Q: What are the two sequences?

A: The target is a PilZ domain-containing protein, or possibly one domain of it: MTERRKLERIDVDEVAYMFGDGASSRCRVLNMSEHGAAIELPSKRFVNSTFKLMLEKDRTVYSCRLIWSNDNRIGVSFE

The starting binder is a nanobody, numbered sequentially along its chain: QVQLVESGGGLVQPGGSLRLSCAASGSSSNFNFRGWYRQAPGKQRELVAHILSDGYTGYADSVKGRFTISRDNAKNTVYLQMNSLKPEDTAVYYCNESDNVPDPDYGYYGSEDDSWGQGTQVTVSS

This is the structural model for those sequences.
Amino acid sequence: MTERRKLERIDVDEVAYMFGDGASSRCRVLNMSEHGAAIELPSKRFVNSTFKLMLEKDRTVYSCRLIWSNDNRIGVSFE
Amino acid sequence: QVQLVESGGGLVQPGGSLRLSCAASGSSSNFNFRGWYRQAPGKQRELVAHILSDGYTGYADSVKGRFTISRDNAKNTVYLQMNSLKPEDTAVYYCNESDNVPDPDYGYYGSEDDSWGQGTQVTVSS
Repeated sequence: MTERRKLERIDVDEVAYMFGDGASSRCRVLNMSEHGAAIELPSKRFVNSTFKLMLEKDRTVYSCRLIWSNDNRIGVSFE
Repeated sequence: QVQLVESGGGLVQPGGSLRLSCAASGSSSNFNFRGWYRQAPGKQRELVAHILSDGYTGYADSVKGRFTISRDNAKNTVYLQMNSLKPEDTAVYYCNESDNVPDPDYGYYGSEDDSWGQGTQVTVSS
């Protein structure tokens, strides 16, 4: 099932951590909605198609599926 | 620099099957996305199926359940098994390799900066 992103995203600037296999990577959430987020990585790199994302501010954890990538930015949907 | 060569196209009757192959040469050890696009006359090129570097696969709704994408890493080759073919599947099929995964908000048309094969014709007609 392929879904388009919501038309309204809330711009944020939040530190988060990507994890799912025993290691974590710091990243920055650029915008988000209840259905997904745009994330900026410190550098261009491989990203698994599924992973967990934890927001630093409140420790909320999202289960993410990779939707798109462009250089060091990725878009995800929340499962 | 990656070169992609498609094969396996042809003429087939409705309900038939074809298997497309896309061999890559010139070593692209860091690809994130390999896919098959198709373009029918007068239409925009559309993504049909894709496979990510971690093995995740995706399909257009119009082919889900009928087409299967797979790869053989030892041969650096990606396959598209097409079953239960319909006249609306008639198109030139292009294989594609990209460092990026296309953004669905801008559609699945591919980028000129990606690596593309020259295309293989698939015709489904009685």

Q: Where is the site?

A: It includes the target's Glu3 and Arg5, the stretch from Lys44 to Thr50, and the mostly strand segment from Arg65 to Asp71. All structures and binding effects here come from prediction, and none from measurement. The starting nanobody has no reliable placement on the target.

Q: What happens with phenylalanine in place of the binder's Asn32 and glutamate in place of its Asp105?

A: The modelled interface improves greatly, making this the best design so far. Phe32, in CDR1, lies against the target's Phe46, while Glu105, in CDR3, reaches its Arg5. Ring against ring and acid near base are both sensible pairings, but their contributions cannot be separated.

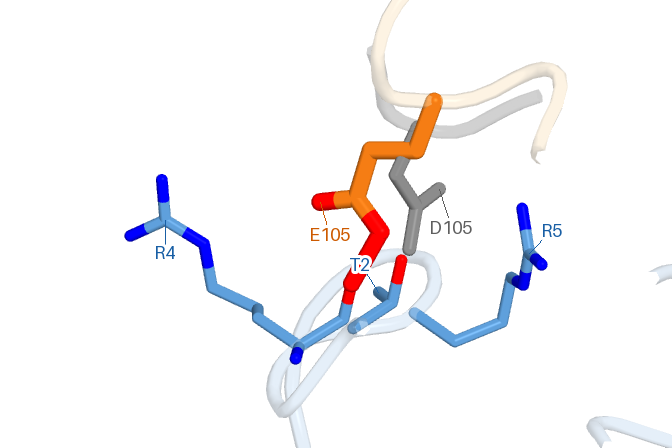
Glutamate in place of Asp105 is shown near the target's Arg4 and Arg5, with the old side chain gray, the new one orange and target residues blue. Only one of the repeated predictions is pictured each time, with dashes for its possible hydrogen bonds; the text counts only contacts that most of the models share.

Q: And asparagine in place of Phe32, glutamate in place of Asp54 and asparagine in place of Tyr106?

A: Predicted binding is far weaker. The nanobody no longer settles convincingly, leaving Phe32's ring contact and the hydrogen bonds from CDR2's Asp54 to the target's Ser49 without clear replacements. Tyr106 only grazes the target beforehand, so the other two substitutions are likelier causes.

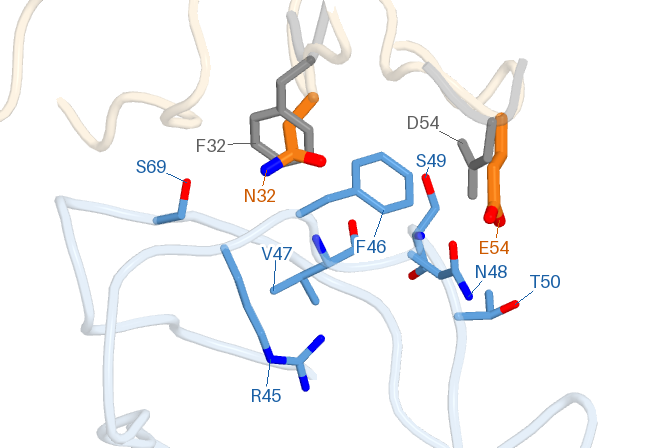
Glutamate in place of Asp54 and asparagine in place of Phe32 appear with the target's Phe46 and Ser49.

Q: What about glutamine in place of Val101, leucine in place of Asp103 and asparagine in place of Tyr106?

A: The calculation strongly disfavors this mutant, and its placement is uncertain. In the best design so far, Val101 and Asp103 rest on the target's Trp68, Val101's backbone hydrogen-bonds to Ser69, and Asp103 forms a salt bridge with Arg5. Leucine cannot make that bridge and glutamine is polar, so either could be responsible.

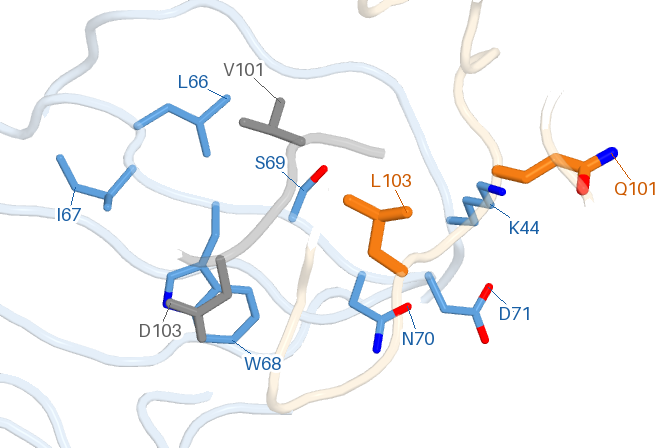
Leucine in place of Asp103 and glutamine in place of Val101 are laid onto the earlier pose, near the target's Trp68 and Ser69.

Q: How does isoleucine in place of Phe32 fare alone?

A: It underperforms badly in silico. Ile32 makes no lasting contact, and the binder's Asp99 also loses the target's Phe46, although Ser53 now meets that ring. Hydrophobicity alone seems insufficient here; a short, branched side chain may lack the reach.

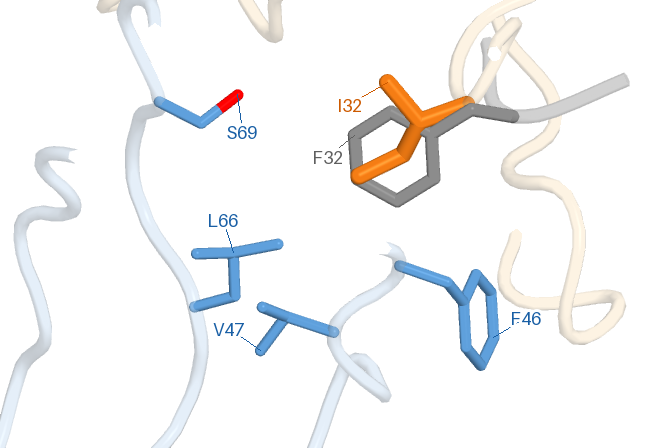
Isoleucine in place of Phe32 is shown with the target's Phe46 and Val47.

Q: And phenylalanine in place of Asp99?

A: This is expected to hurt. Both side chains touch the target's Lys44 and Phe46 from CDR3, but only aspartate forms a salt bridge with the lysine. The ring apparently cannot make up for the lost charge.

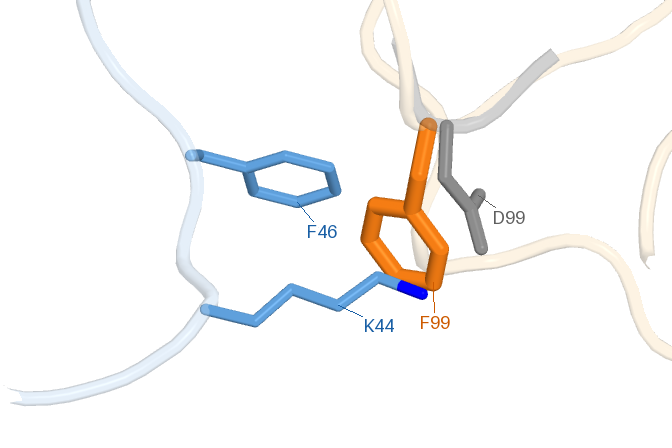
Phenylalanine in place of Asp99 appears with the target's Lys44 and Phe46.

Q: What does aspartate in place of Asn100 do?

A: The modelled interface deteriorates sharply, leaving no dependable pose. Asn100 sits against the target's Ser69 and Asn70 and hydrogen-bonds to the backbone of Asp71. Aspartate is similar in shape, but lacks the amide's donor group and brings negative charge near Asp71. Either difference might explain the loss.

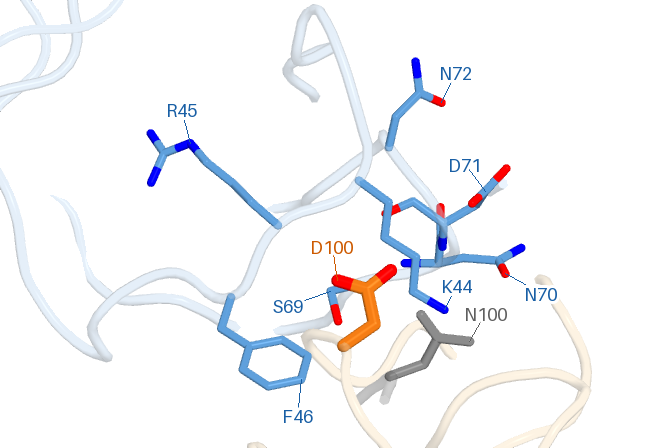
Aspartate in place of Asn100 is laid onto the earlier pose, near the target's Ser69, Asn70 and Asp71.

Q: What about leucine in place of Val101?

A: Predicted binding is essentially unchanged, so valine stays. Leucine preserves the contact with the target's Trp68 and the backbone hydrogen bonds to Ser69. It also reaches Leu66 and Ile67, without evident benefit.

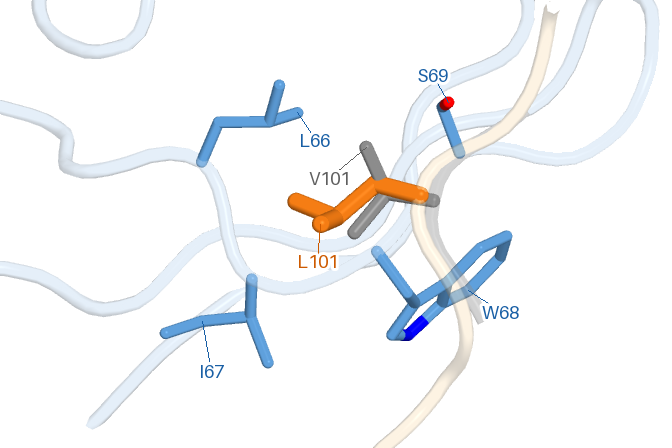
Leucine in place of Val101 is shown with the target's Leu66, Ile67, Trp68 and Ser69.

Q: And asparagine in place of Phe32, phenylalanine in place of Tyr56 and aspartate in place of Glu105?

A: The calculation disfavors the combination. The shorter Asn32 and Asp105 only skim the target's Phe46 and Arg5, respectively, while Phe56 in CDR2 keeps Ser49 but loses Arg65. The binder's Ser53 also takes over from Asp99 against Phe46. No single change can be blamed.

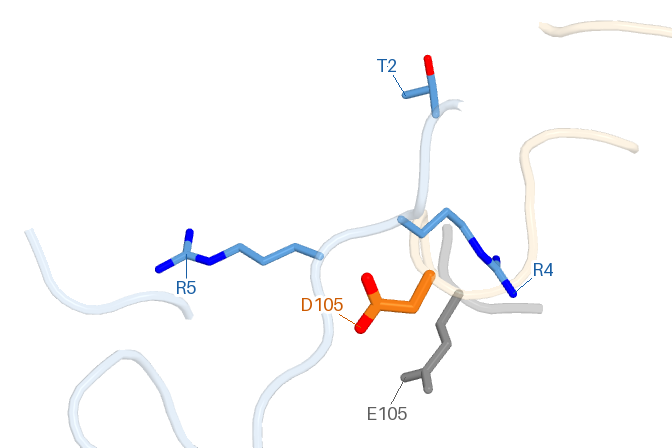
Aspartate in place of Glu105 appears near the target's Arg4 and Arg5.

Q: How does tyrosine in place of Asp54 fare?

A: Predicted binding is much weaker, with no trustworthy placement. Asp54 hydrogen-bonds to both the side chain and backbone of the target's Ser49, an arrangement that a bulky ring probably cannot reproduce.

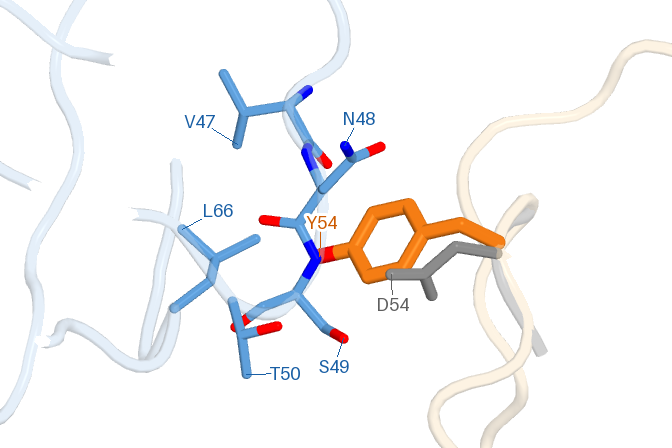
Tyrosine in place of Asp54 is laid onto the earlier pose, near the target's Asn48 and Ser49.

Q: What about asparagine in place of Phe32, aspartate in place of Glu105 and asparagine in place of Tyr106?

A: This mutant underperforms in silico. Asn32 hardly reaches the target's Phe46, Asp99 loses it, and positions 105 and 106 make no consistent contact. A new hydrogen bond from Asn100 to the target's Asn70 does not compensate. The same two asparagines fare worse alongside Glu54, which casts suspicion on that glutamate, although position 105 differs too.

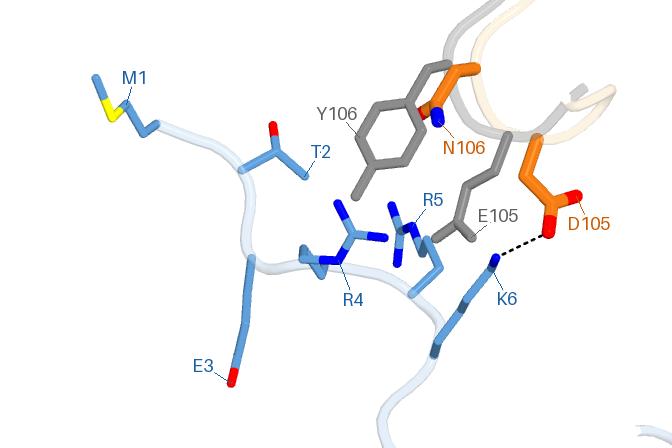
Aspartate in place of Glu105 and asparagine in place of Tyr106 are shown near the target's Glu3 and Arg5.

Q: And glutamine in place of Phe32, asparagine in place of Gly58 and asparagine in place of Gly107?

A: Predicted binding is stronger, and all three carry forward in the best design so far. Gln32 keeps contact with the target's Phe46 and adds a hydrogen bond to Val47's backbone, while the binder's Asn30 also meets Phe46. Positions 58 and 107 have no stable target contact before or after. Glutamine's length and polar tip offer a plausible explanation, though its effect is not isolated.

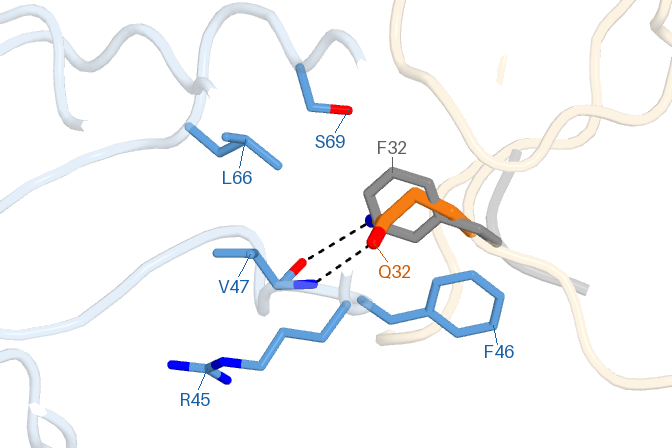
Glutamine in place of Phe32 appears with the target's Phe46 and Val47.

Q: What follows from tyrosine in place of Gln32 and phenylalanine in place of Val101?

A: The modelled interface deteriorates severely, and the pose becomes unreliable. Gln32's bond to the target's Val47 and Val101's fit against Trp68 are both at stake. Since position 32 accepts phenylalanine, crowding at 101 is a reasonable guess, but tyrosine may contribute.

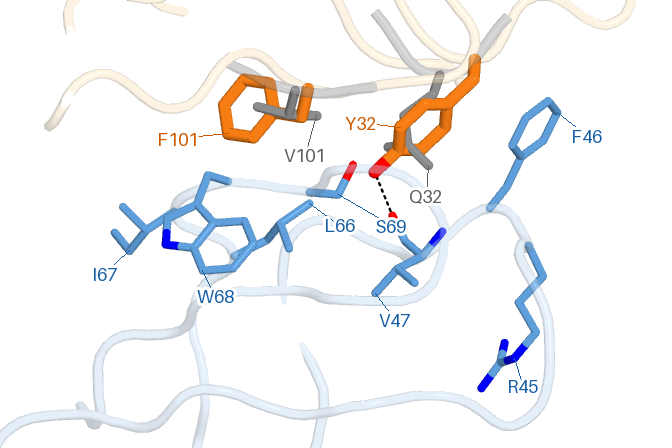
Phenylalanine in place of Val101 and tyrosine in place of Gln32 are shown with the target's Phe46, Val47 and Trp68.

Q: And glycine in place of Asp54 with proline in place of Asp103?

A: The pair is expected to hurt greatly, and no convincing pose remains. It removes the carboxylates that engage the target's Ser49 and Arg5. Proline also restricts the backbone, which may distort CDR3.

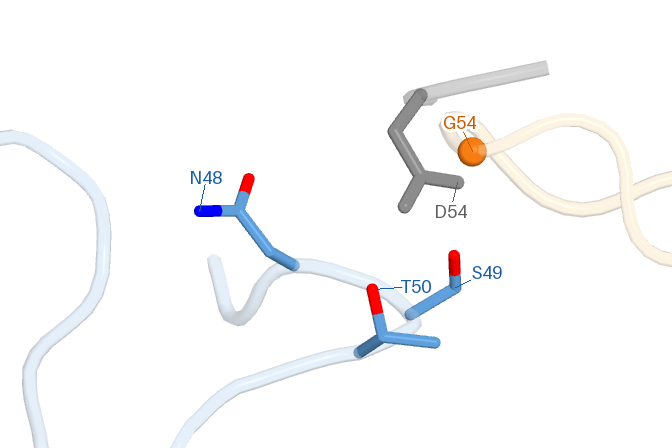
Glycine in place of Asp54 appears near the target's Asn48, Ser49 and Thr50.

Q: What does arginine in place of Ser53 do?

A: It outperforms the best design so far in silico and is carried forward. Ser53 has no persistent target contact in that design, whereas arginine extends from CDR2 to lie against Phe46 and hydrogen-bond to Asn48. Its length and flat, charged tip seem suited to a ring with a polar neighbor.

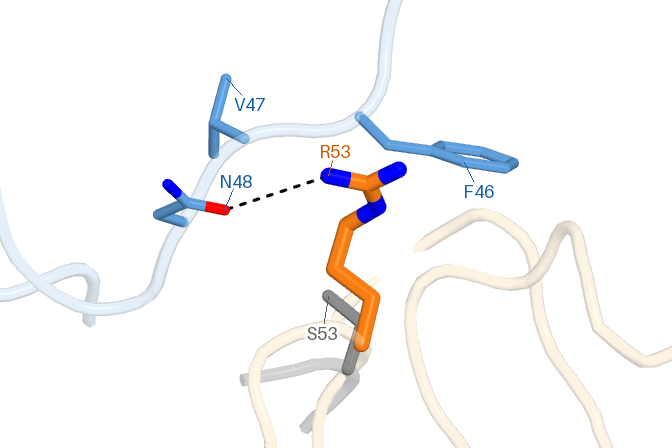
Arginine in place of Ser53 is shown with the target's Phe46 and Asn48.

Q: What about tyrosine in place of Arg53 and phenylalanine in place of Tyr106?

A: The calculation finds little difference, so neither is kept. Tyr53 retains the target's Phe46 but loses the bond to Asn48. Tyr106, by now against Arg5, gives way to a ring that just brushes Thr2 and Glu3, while Val101 gains contact with Ser69. Covering Phe46 may matter more than bonding to Asn48, though the effects could offset each other.

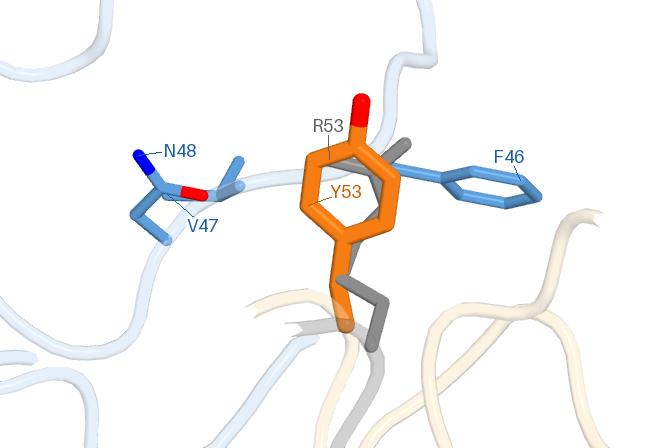
Tyrosine in place of Arg53 appears with the target's Phe46 and Asn48.

Q: And arginine in place of Asp54 with valine in place of Tyr56?

A: Both together are heavily disfavored by the calculation, with no credible placement. Asp54 normally nestles against the target's Asn48 and Ser49, and Tyr56 spans Ser49 and Arg65. A long, positive side chain is probably a poor substitute for the compact hydrogen-bond acceptor, though valine may share the blame.

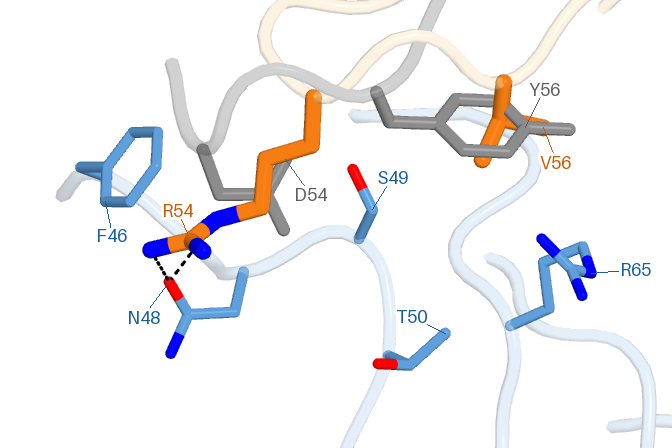
Arginine in place of Asp54 and valine in place of Tyr56 are shown near the target's Asn48, Ser49 and Arg65.

Q: How does isoleucine in place of Tyr56 fare?

A: The modelled interface holds about level, and tyrosine stays. Isoleucine still touches the target's Ser49 but loses Arg65, suggesting that neither the ring nor that contact is essential.

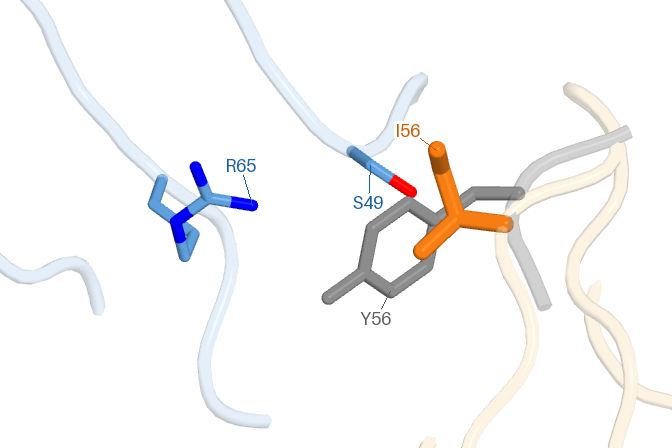
Isoleucine in place of Tyr56 appears with the target's Ser49 and Arg65.

Q: What about leucine in place of Asn30, glycine in place of Asp54 and isoleucine in place of Val101?

A: Predicted binding is far weaker. Leu30 shifts from the target's Phe46 to Lys44 and Arg45, while Ile101 preserves valine's contacts and adds Leu66. Gly54 loses the hydrogen bonds to Ser49, and its neighbors suffer too: Arg53 loses its bond to Asn48, and Tyr56 leaves Ser49 and Arg65. This suggests that Asp54 anchors CDR2, although Leu30 or Ile101 could contribute.

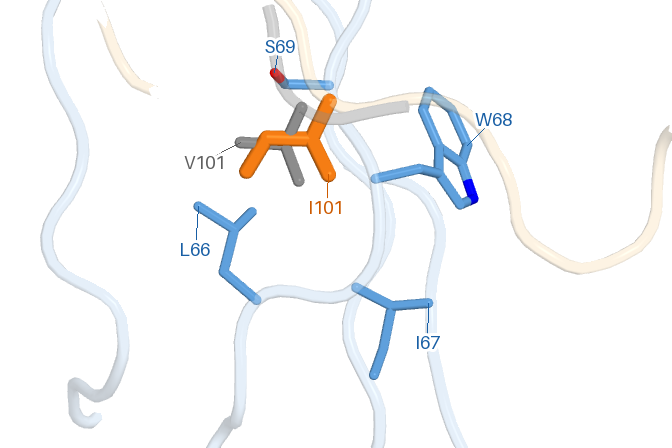
Isoleucine in place of Val101 is shown with the target's Leu66, Trp68 and Ser69.

Q: Which design is best overall?

A: It is the one carrying Gln32, Arg53, Asn58, Glu105 and Asn107. Its predicted binding is far stronger than the starting design's, although confidence in the interface is only moderate.

Its sequence is: QVQLVESGGGLVQPGGSLRLSCAASGSSSNFQFRGWYRQAPGKQRELVAHILRDGYTNYADSVKGRFTISRDNAKNTVYLQMNSLKPEDTAVYYCNESDNVPDPEYNYYGSEDDSWGQGTQVTVSS

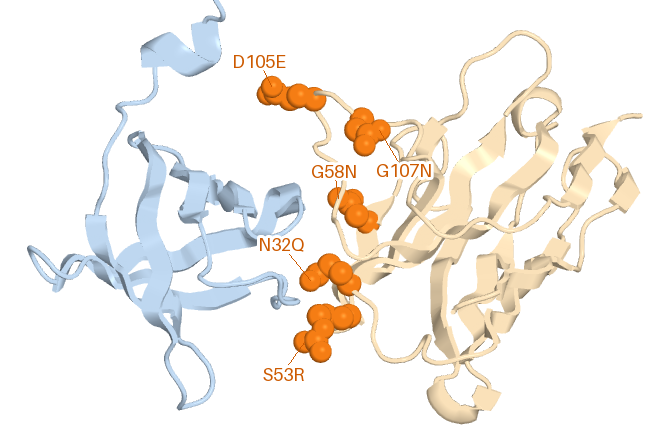
The final complex has the target in pale blue and the binder in pale orange, with side chains that differ from the start as orange spheres.

Q: What does this target want from a binder?

A: The predictions favor surrounding the target's Phe46 with side chains that have enough reach, ideally with polar tips: Gln32 and Arg53, supported by Asn30. They favor aspartate at binder position 54 for hydrogen bonding to Ser49, since every mutant replacing it fares much worse. Position 56 is more forgiving.

In CDR3, they favor acids facing the target's bases, with Asp99 at Lys44, and Asp103 and Glu105 at Arg5. Position 100 suits a neutral amide near the target's Asp71, and 101 suits valine or leucine against Trp68, with its backbone bonded to Ser69.

The clearest things to avoid, on these predictions, are isoleucine at 32, tyrosine at 54, phenylalanine at 99 and aspartate at 100. Replacing Asp103, or putting glutamine or phenylalanine at 101, also looks risky, but that evidence comes only from combined substitutions.